The target is a peptidase inhibitor from Streptomyces, and the binder is a nanobody, numbered sequentially along its chain.

Target sequence: MRTRAAIGAAAAAAFATVLVNAPGAAAEADPPGCGKEYFCAYSGENQTGQLVLKTKGNWSGSVAFRSAFNNGVRFPGADHVNVTYTVEGGTETACLHYNPGPGAYKANAVPGTRVVKVVWRGEC

Starting nanobody: EVQLVESGGGLVQAGGSLRLSCVASGIDIDNRNMAWYRQPPGNERDWVATIYEDVGDYADSVKGRFTVSRDNAKNTLYLQMNSLEPEDTATYYCWDHDLRIWGQGTLVTVSS

Co-folded model of the target and the binder:
């Protein structure tokens, strides 16, 4: 069982946050083409390939992607991002922290995933 | 030109209530991330409340006492403030996240 209905430790999500080693005081360096205050999505995993979405505000549409990065900066009330995405007959929403955390601020997506909405918010 | 204009501030006794309004012009506020911030006299600006989509989110200090809402027909964001305390004394500012614009502010003074 790949992603749905799975119970237990082996379940895989269509949109999985990338583990960060330790919480740091300093932000991770800007990914390619993704300056401060932007949410970005890429055609490859781990912010590789083409930059396919870049927004500093709310956004809606449909774009295929393999990774996402919230390069937002600390701004209480408006620095986290709800990312709504479609995959194999489902729609899910995940929340990404601003860079550098301590919460997850970047993630990879399985093939066939499309981001359809980005909504800026406060704390996840 | 986009403008946010706050009103409804004033002098109120502790325990009282006020409703602040933020009238927007030049944009449609429906589904935008908008927020209230406040600056107490001589202090830094603090976050108060954010509305994103139809969800209100609040700073711990105001949770349960303040409610953010909007009326899309009037293009107006509201902050309902109940059980006011002297520590709520501040200039209250309306904010639109996408455009990074502030209103001019409305002063709220809560007396003992």
């Amino acid at each position: 069982m790949r992603t749905r209905a799975a119970i237990g430790a082996a379940a895989a999500a269509a949109f999985a946050t990338v583990l960060v080693n330790a919480p740091g005081a300093a932000a991770e360096a800007d990914p390619p083409g993704c300056g401060k205050e932007y949410f970005c999505a890429y055609s490859g995993e781990n912010q590789t390939g083409q930059l396919v979405l870049k927004t500093k505000g709310n956004w809606s549409g449909s774009v295929a992607f393999r990774s996402a990065f919230n390069n937002g900066v600390r701004f209480p009330g408006a620095d986290h991002v709800n990312v709504t995405y479609t995959v194999e007959g489902g729609t899910e929403t995940a929340c990404l922290h601003y860079n550098p955390g301590p919460g997850a601020y970047k993630a990879n997506a399985v093939p066939g995933t499309r981001v359809v909405k980005v909504v800026w918010r406060g704390e996840c | 030109e986009v403008q946010l204009v706050e009103s409804g501030g004033g002098l109120v006794q502790a325990g009282g209530s006020l409703r602040l309004s933020c009238v927007a012009s030049g944009i449609d506020i429906d589904n935008r991330n908008m927020a209230w911030y406040r600056q107490p006299p001589g202090n830094e600006r603090d976050w108060v409340a954010t509305i994103y989509e139809d969800v209100g989110d609040y700073a711990d200090s105001v949770k349960g006492r303040f409610t953010v809402s909007r009326d899309n027909a009037k293009n107006t964001l509201y902050l309902q403030m109940n059980s006011l305390e002297p520590e709520d004394t501040a200039t209250y500012y309306c904010w639109d996240h996408d455009l990074r614009i502030w209103g001019q502010g409305t002063l709220v003074t809560v007396s003992s």

Nothing here is measured in a lab: both the structures and the effects of each change are computed.

What does Y52N do? Predicted binding is much weaker. In the parent, the best design so far, CDR2's Tyr52 lies against the target's Val119 and Arg121. With asparagine there, the complex can't be modelled reliably, which suggests the broad ring matters.

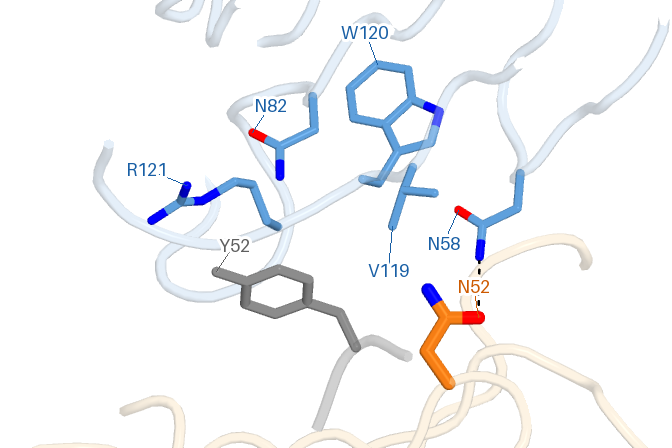
Y52N near target Val119 and Arg121, with the old side chain gray, the new one orange and the target's residues blue. Only one of the repeated predictions is pictured each time, with dashes for its possible hydrogen bonds; only those that persist from model to model count as bonds in the text.

How does H97M fare? It weakens predicted binding. Methionine touches the target's Ala78 and Trp120 just as histidine does, but its CDR3 neighbors suffer: Asp98 leaves target Gly57, and Arg100 loses its hydrogen bond to the backbone of target Lys56. The flat, rigid histidine ring may hold the loop better than a flexible chain can.

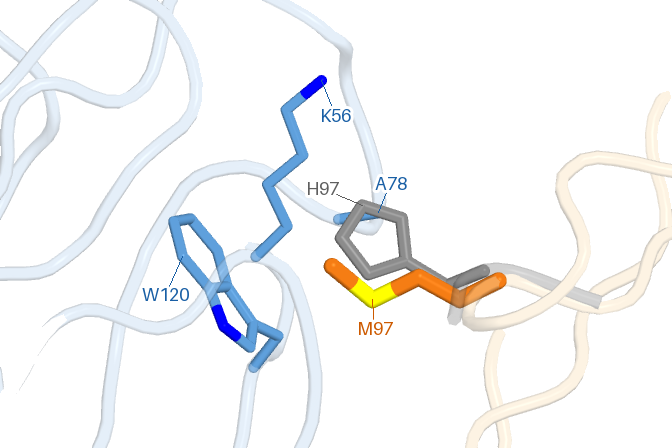
H97M with target Lys56, Ala78 and Trp120.

What about T50V? Predicted binding is weaker. The binder's Thr50 hydrogen-bonds to the backbone of target Gly77, whereas valine only grazes Gly77 and Gly122. Valine has nearly the same shape but no hydroxyl, so the missing bond is the likely cost, even though the binder's Asn33 gains one to target Asn58.

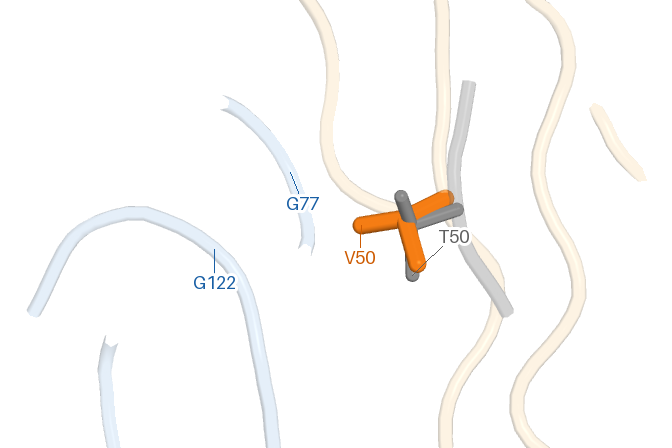
T50V beside target Gly77 and Gly122.

What happens with Y52D+D57H+D98S? Predicted binding is far weaker, and no dependable complex emerges. The design replaces the Tyr52 ring, an Asp57 that only brushes the target, and an Asp98 that hydrogen-bonds to the backbone of target Asn58. Losing the ring could be enough, but the swaps can't be separated.

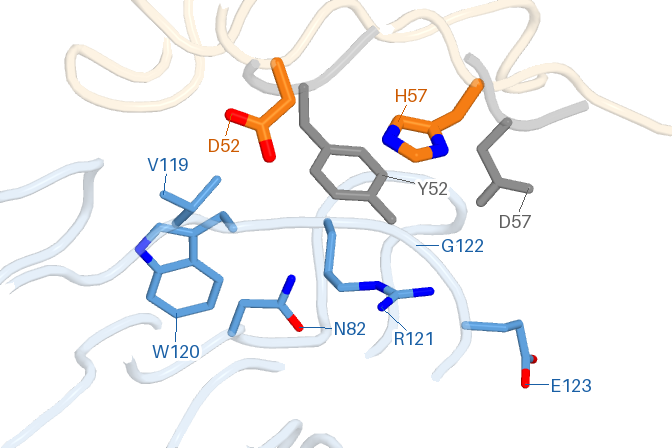
Y52D and D57H with target Val119, Arg121, Gly122 and Glu123.

And D28T+N33Q+D54G? The result is weaker predicted binding. Binder positions 28 and 54 make no lasting target contact before or after. Gln33 keeps asparagine's hydrogen bond to the backbone of target Trp120 and adds one to Asn58. CDR2 loosens, though: Thr50 loses its bond to target Gly77, Tyr52 comes off Arg121, and Glu53 comes off Val119. Which swap is responsible is unclear.

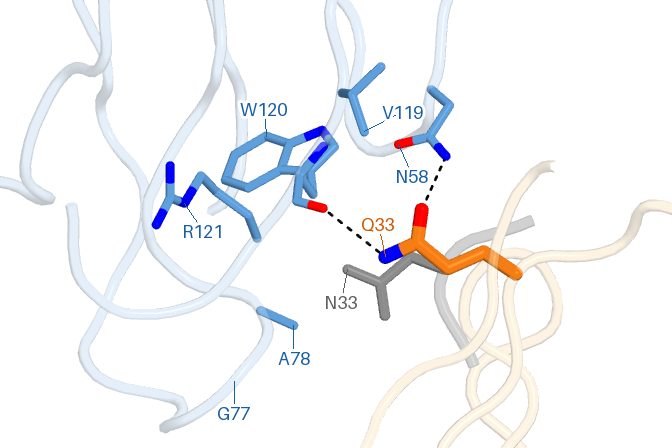
N33Q with target Asn58, Gly77 and Trp120.

Where does D57L lead? To much weaker predicted binding, with no trustworthy placement of the nanobody. The parent's Asp57 only skims target Gly122 and Glu123, so its contacts don't explain so large a drop. Perhaps a greasy side chain is ill suited to this polar spot near target Arg121.

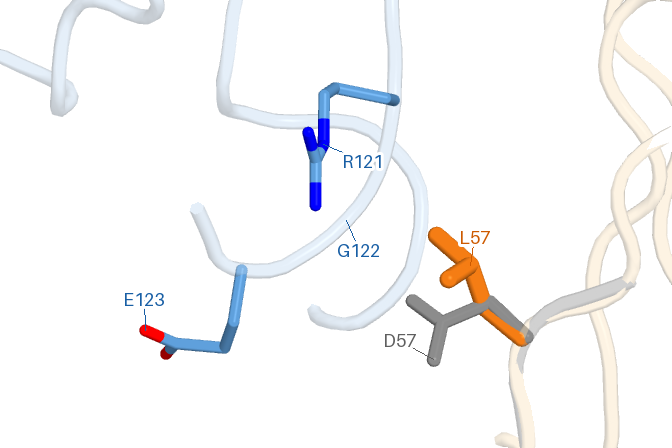
D57L, overlaid on the parent's pose, with target Arg121, Gly122 and Glu123.

What comes of Y52G? Predicted binding is far weaker, and the binding mode becomes uncertain. Glycine leaves no side chain to cover target Val119 and Arg121, which fits the idea that this position needs a ring.

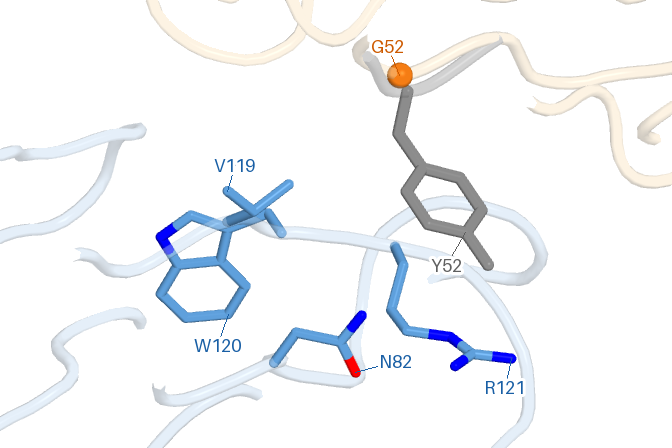
Y52G, overlaid on the parent's pose, with target Val119 and Arg121.

How about N33E? It makes predicted binding much weaker and leaves no reliable structure to inspect. In the parent, CDR1's Asn33 hydrogen-bonds to the backbone of target Trp120. Glutamate may be putting a charge where the interface would shield it from water, which is usually costly.

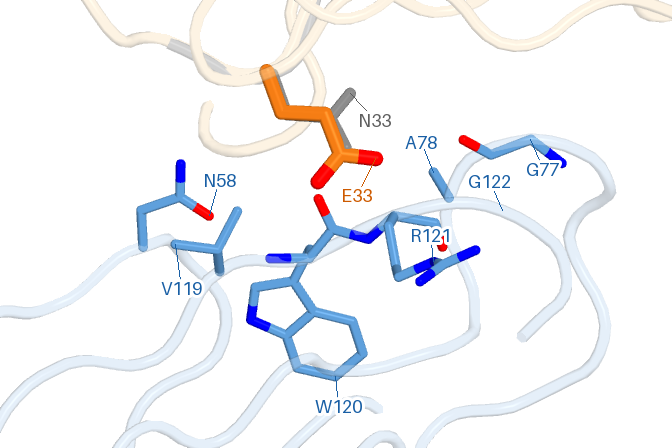
N33E, overlaid on the parent's pose, with target Ala78, Trp120 and Arg121.

What does D57E change? Predicted binding is stronger, and this design becomes the parent. Where aspartate hardly reaches the target, Glu57 forms a salt bridge with Arg121, rests against Gly122 and hydrogen-bonds to its backbone. One extra methylene apparently brings the same charge within range. Nearby, the binder's Asn33 settles against target Trp120, Thr50 against Gly77, and Tyr52 gains a hydrogen bond to Arg121.

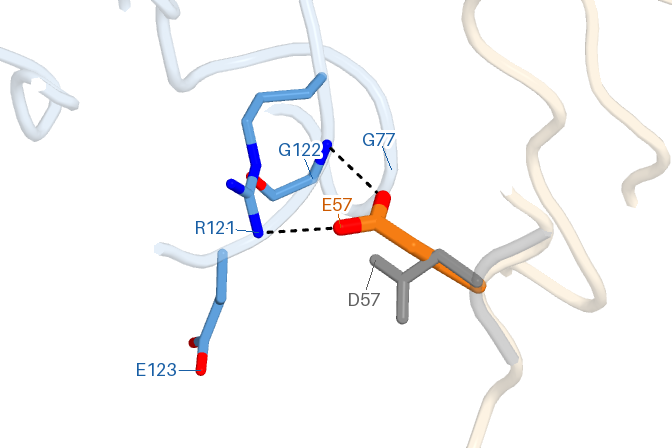
D57E with target Arg121, Gly122 and Glu123.

What is the effect of Y52F? Weaker predicted binding. Phenylalanine still covers target Val119 and Arg121, but it can't make tyrosine's hydrogen bond to Arg121, and the binder's Asn33 no longer leans on Trp120. The ring seems sufficient to keep the complex in place, with the hydroxyl adding to it.

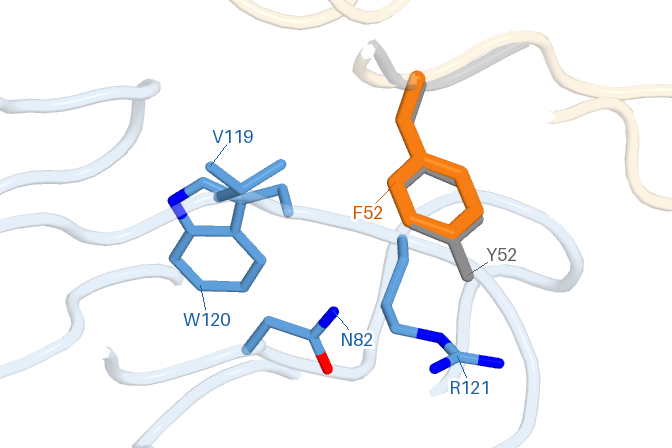
Y52F with target Val119 and Arg121.

How does R100Y turn out? Predicted binding is weaker. CDR3's Arg100 forms a salt bridge with target Glu37, lies along Lys56 and hydrogen-bonds to its backbone, while tyrosine makes only glancing contact with either. The binder's His97 also lets go of target Ala78, which Trp95 now touches. The lost positive charge is the likeliest cause.

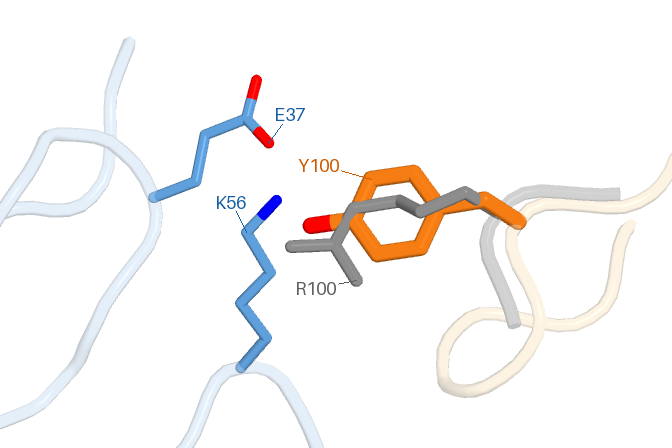
R100Y with target Glu37 and Lys56.

And N33L? Predicted binding is stronger, so the swap joins D57E in the parent. Leucine gives up the hydrogen bond to the backbone of target Trp120 and nestles among Ala78, Trp120 and Arg121. Given the glutamate result, this site seems to welcome nonpolar bulk and resist negative charge. The gain comes even though the binder's Tyr52 slips off target Val119 and Arg100 sits close to the like-charged Lys56.

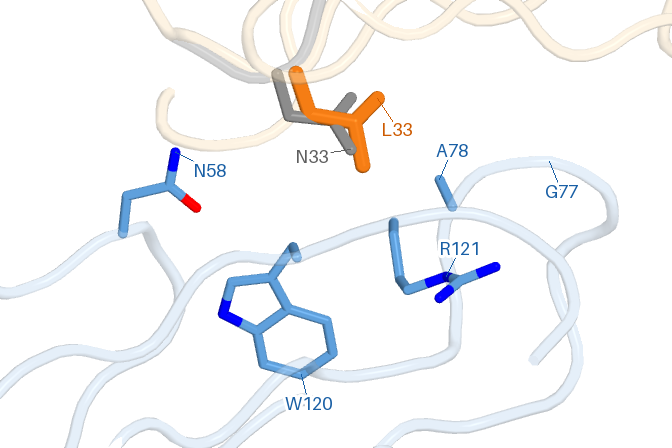
N33L with target Ala78, Trp120 and Arg121.

What happens with Y52E? Predicted binding is much weaker, with no convincing arrangement of the two proteins. The parent's Tyr52 rests on target Arg121. Glutamate could in principle pair with that arginine, but an opposite charge appears to be no substitute for the ring.

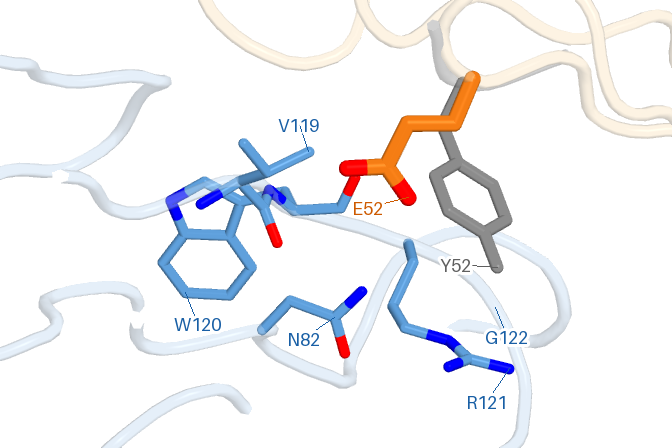
Y52E, overlaid on the parent's pose, with target Val119 and Arg121.

What about R32L+Y52R+D98G? Together they make predicted binding far weaker and the complex too uncertain to read. In the parent, Arg32 only grazes target Asn58, Tyr52 covers Arg121, and Asp98 contacts Gly57 and the Asn58 backbone. Arg52 would trade the ring for a positive charge beside Arg121, a plausible problem, though the other swaps may contribute.

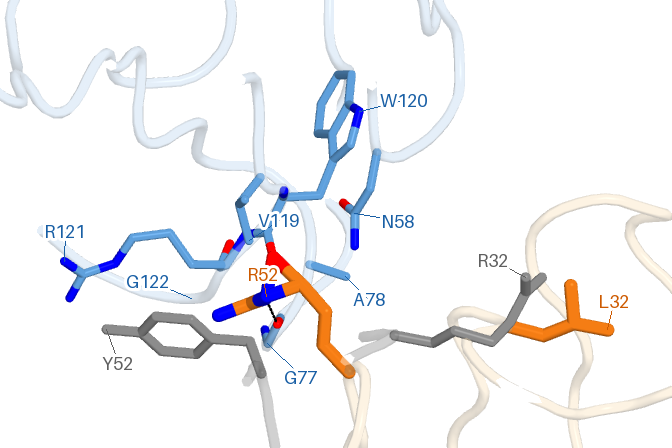
Y52R and R32L with target Asn58, Val119 and Arg121.

What does D28T do alone? Predicted binding is essentially unchanged, and the parent stays as it is. Neither aspartate nor threonine holds a contact with the target here. The binder's Arg100 is no longer close to the charge of target Lys56, but that brings no clear benefit.

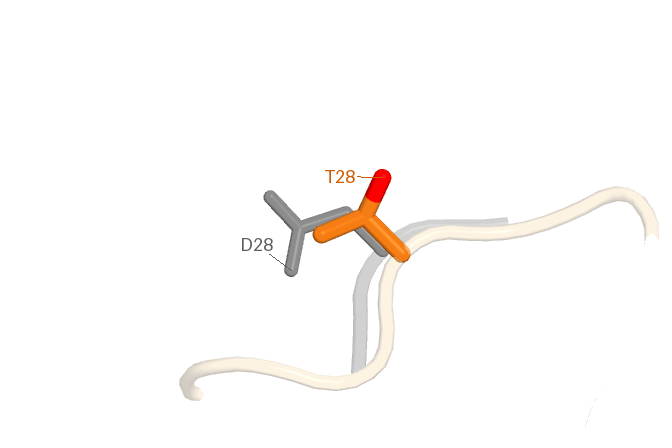
D28T, with no target residue near enough to draw.

How does D28T+D98L+R100K fare? Predicted binding is stronger, and all three swaps enter the parent. Thr28 still has no target partner. Leu98 trades aspartate's contacts with target Gly57 and the Asn58 backbone for a place against Lys56, whose long stem offers a nonpolar surface. Lys100 keeps the salt bridge to target Glu37 and drops both the backbone bond to Lys56 and the close approach to its charge. The binder's Tyr52 also returns to Val119. Since D28T alone changes little, the gain probably comes from CDR3, but it can't be assigned to either swap there.

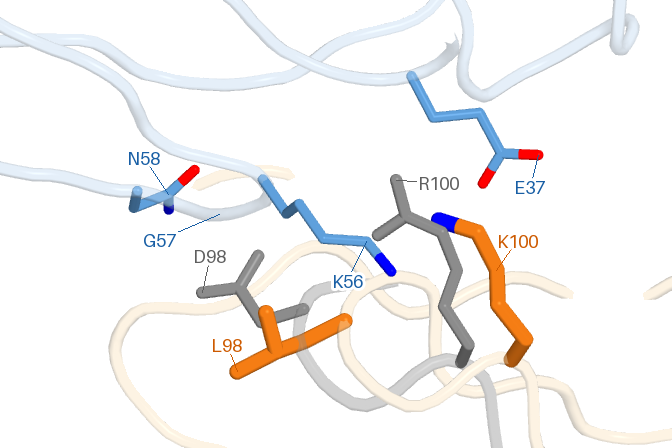
D98L and R100K with target Glu37, Lys56, Gly57 and Asn58.

What does L98A do? It weakens predicted binding, so leucine stays. Alanine scarcely reaches target Lys56 and Gly57, suggesting that leucine's larger side chain contributes through its contact with Lys56.

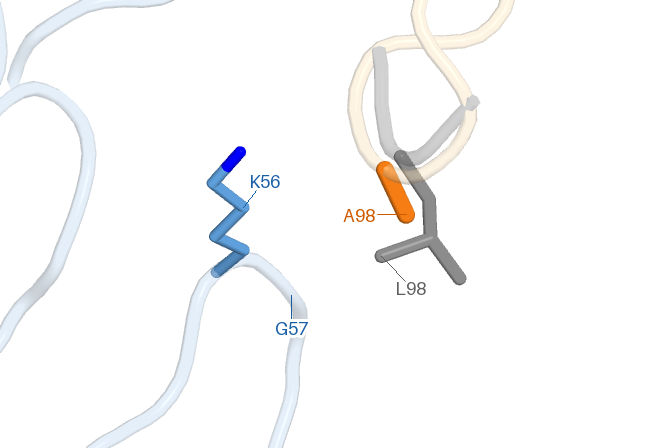
L98A with target Lys56 and Gly57.

The best design is D28T+N33L+D57E+D98L+R100K, with much stronger predicted binding than the start and a confidently modelled interface.

Final nanobody: EVQLVESGGGLVQAGGSLRLSCVASGITIDNRLMAWYRQPPGNERDWVATIYEDVGEYADSVKGRFTVSRDNAKNTLYLQMNSLEPEDTATYYCWDHLLKIWGQGTLVTVSS

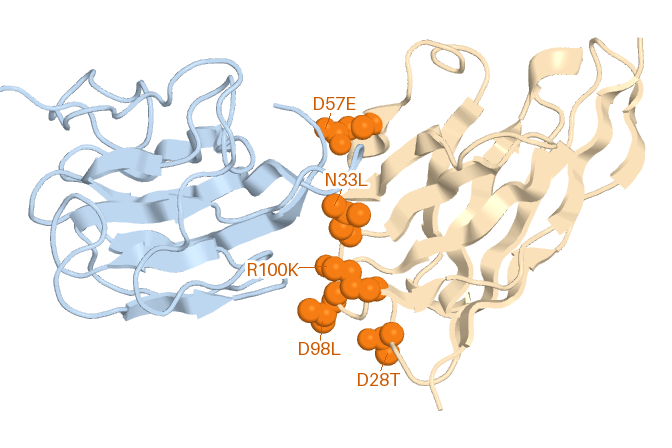
The whole final complex, with the target pale blue, the binder pale orange and the side chains that differ from the start as orange spheres.

So what does this target want? The predictions favor a binder that surrounds the target's Val119 to Gly122 stretch: tyrosine at 52 over Val119 and Arg121, leucine at 33 against Ala78, Trp120 and Arg121, and glutamate at 57, long enough to pair with Arg121. They also favor a threonine hydroxyl at 50 for the backbone of target Gly77. In CDR3, they point to histidine at 97 against target Trp120, a sizable nonpolar side chain at 98 beside Lys56, and a positive charge at 100 for Glu37.

Other modelled contacts persist but are never tested by a swap. The binder's Tyr37, Trp47, Trp95 and Trp102 gather around the target's Phe75 to Ala78 loop, Glu53 pairs with target Lys117, and the backbone of Asn31 bonds to target Asn58.

Above all, the predictions argue against removing the aromatic ring at 52, putting a negative charge at 33 or placing leucine at 57. Losing the hydroxyl at 50 or 52, the histidine at 97, the bulk at 98 or the charge at 100 carries a smaller but clear predicted cost.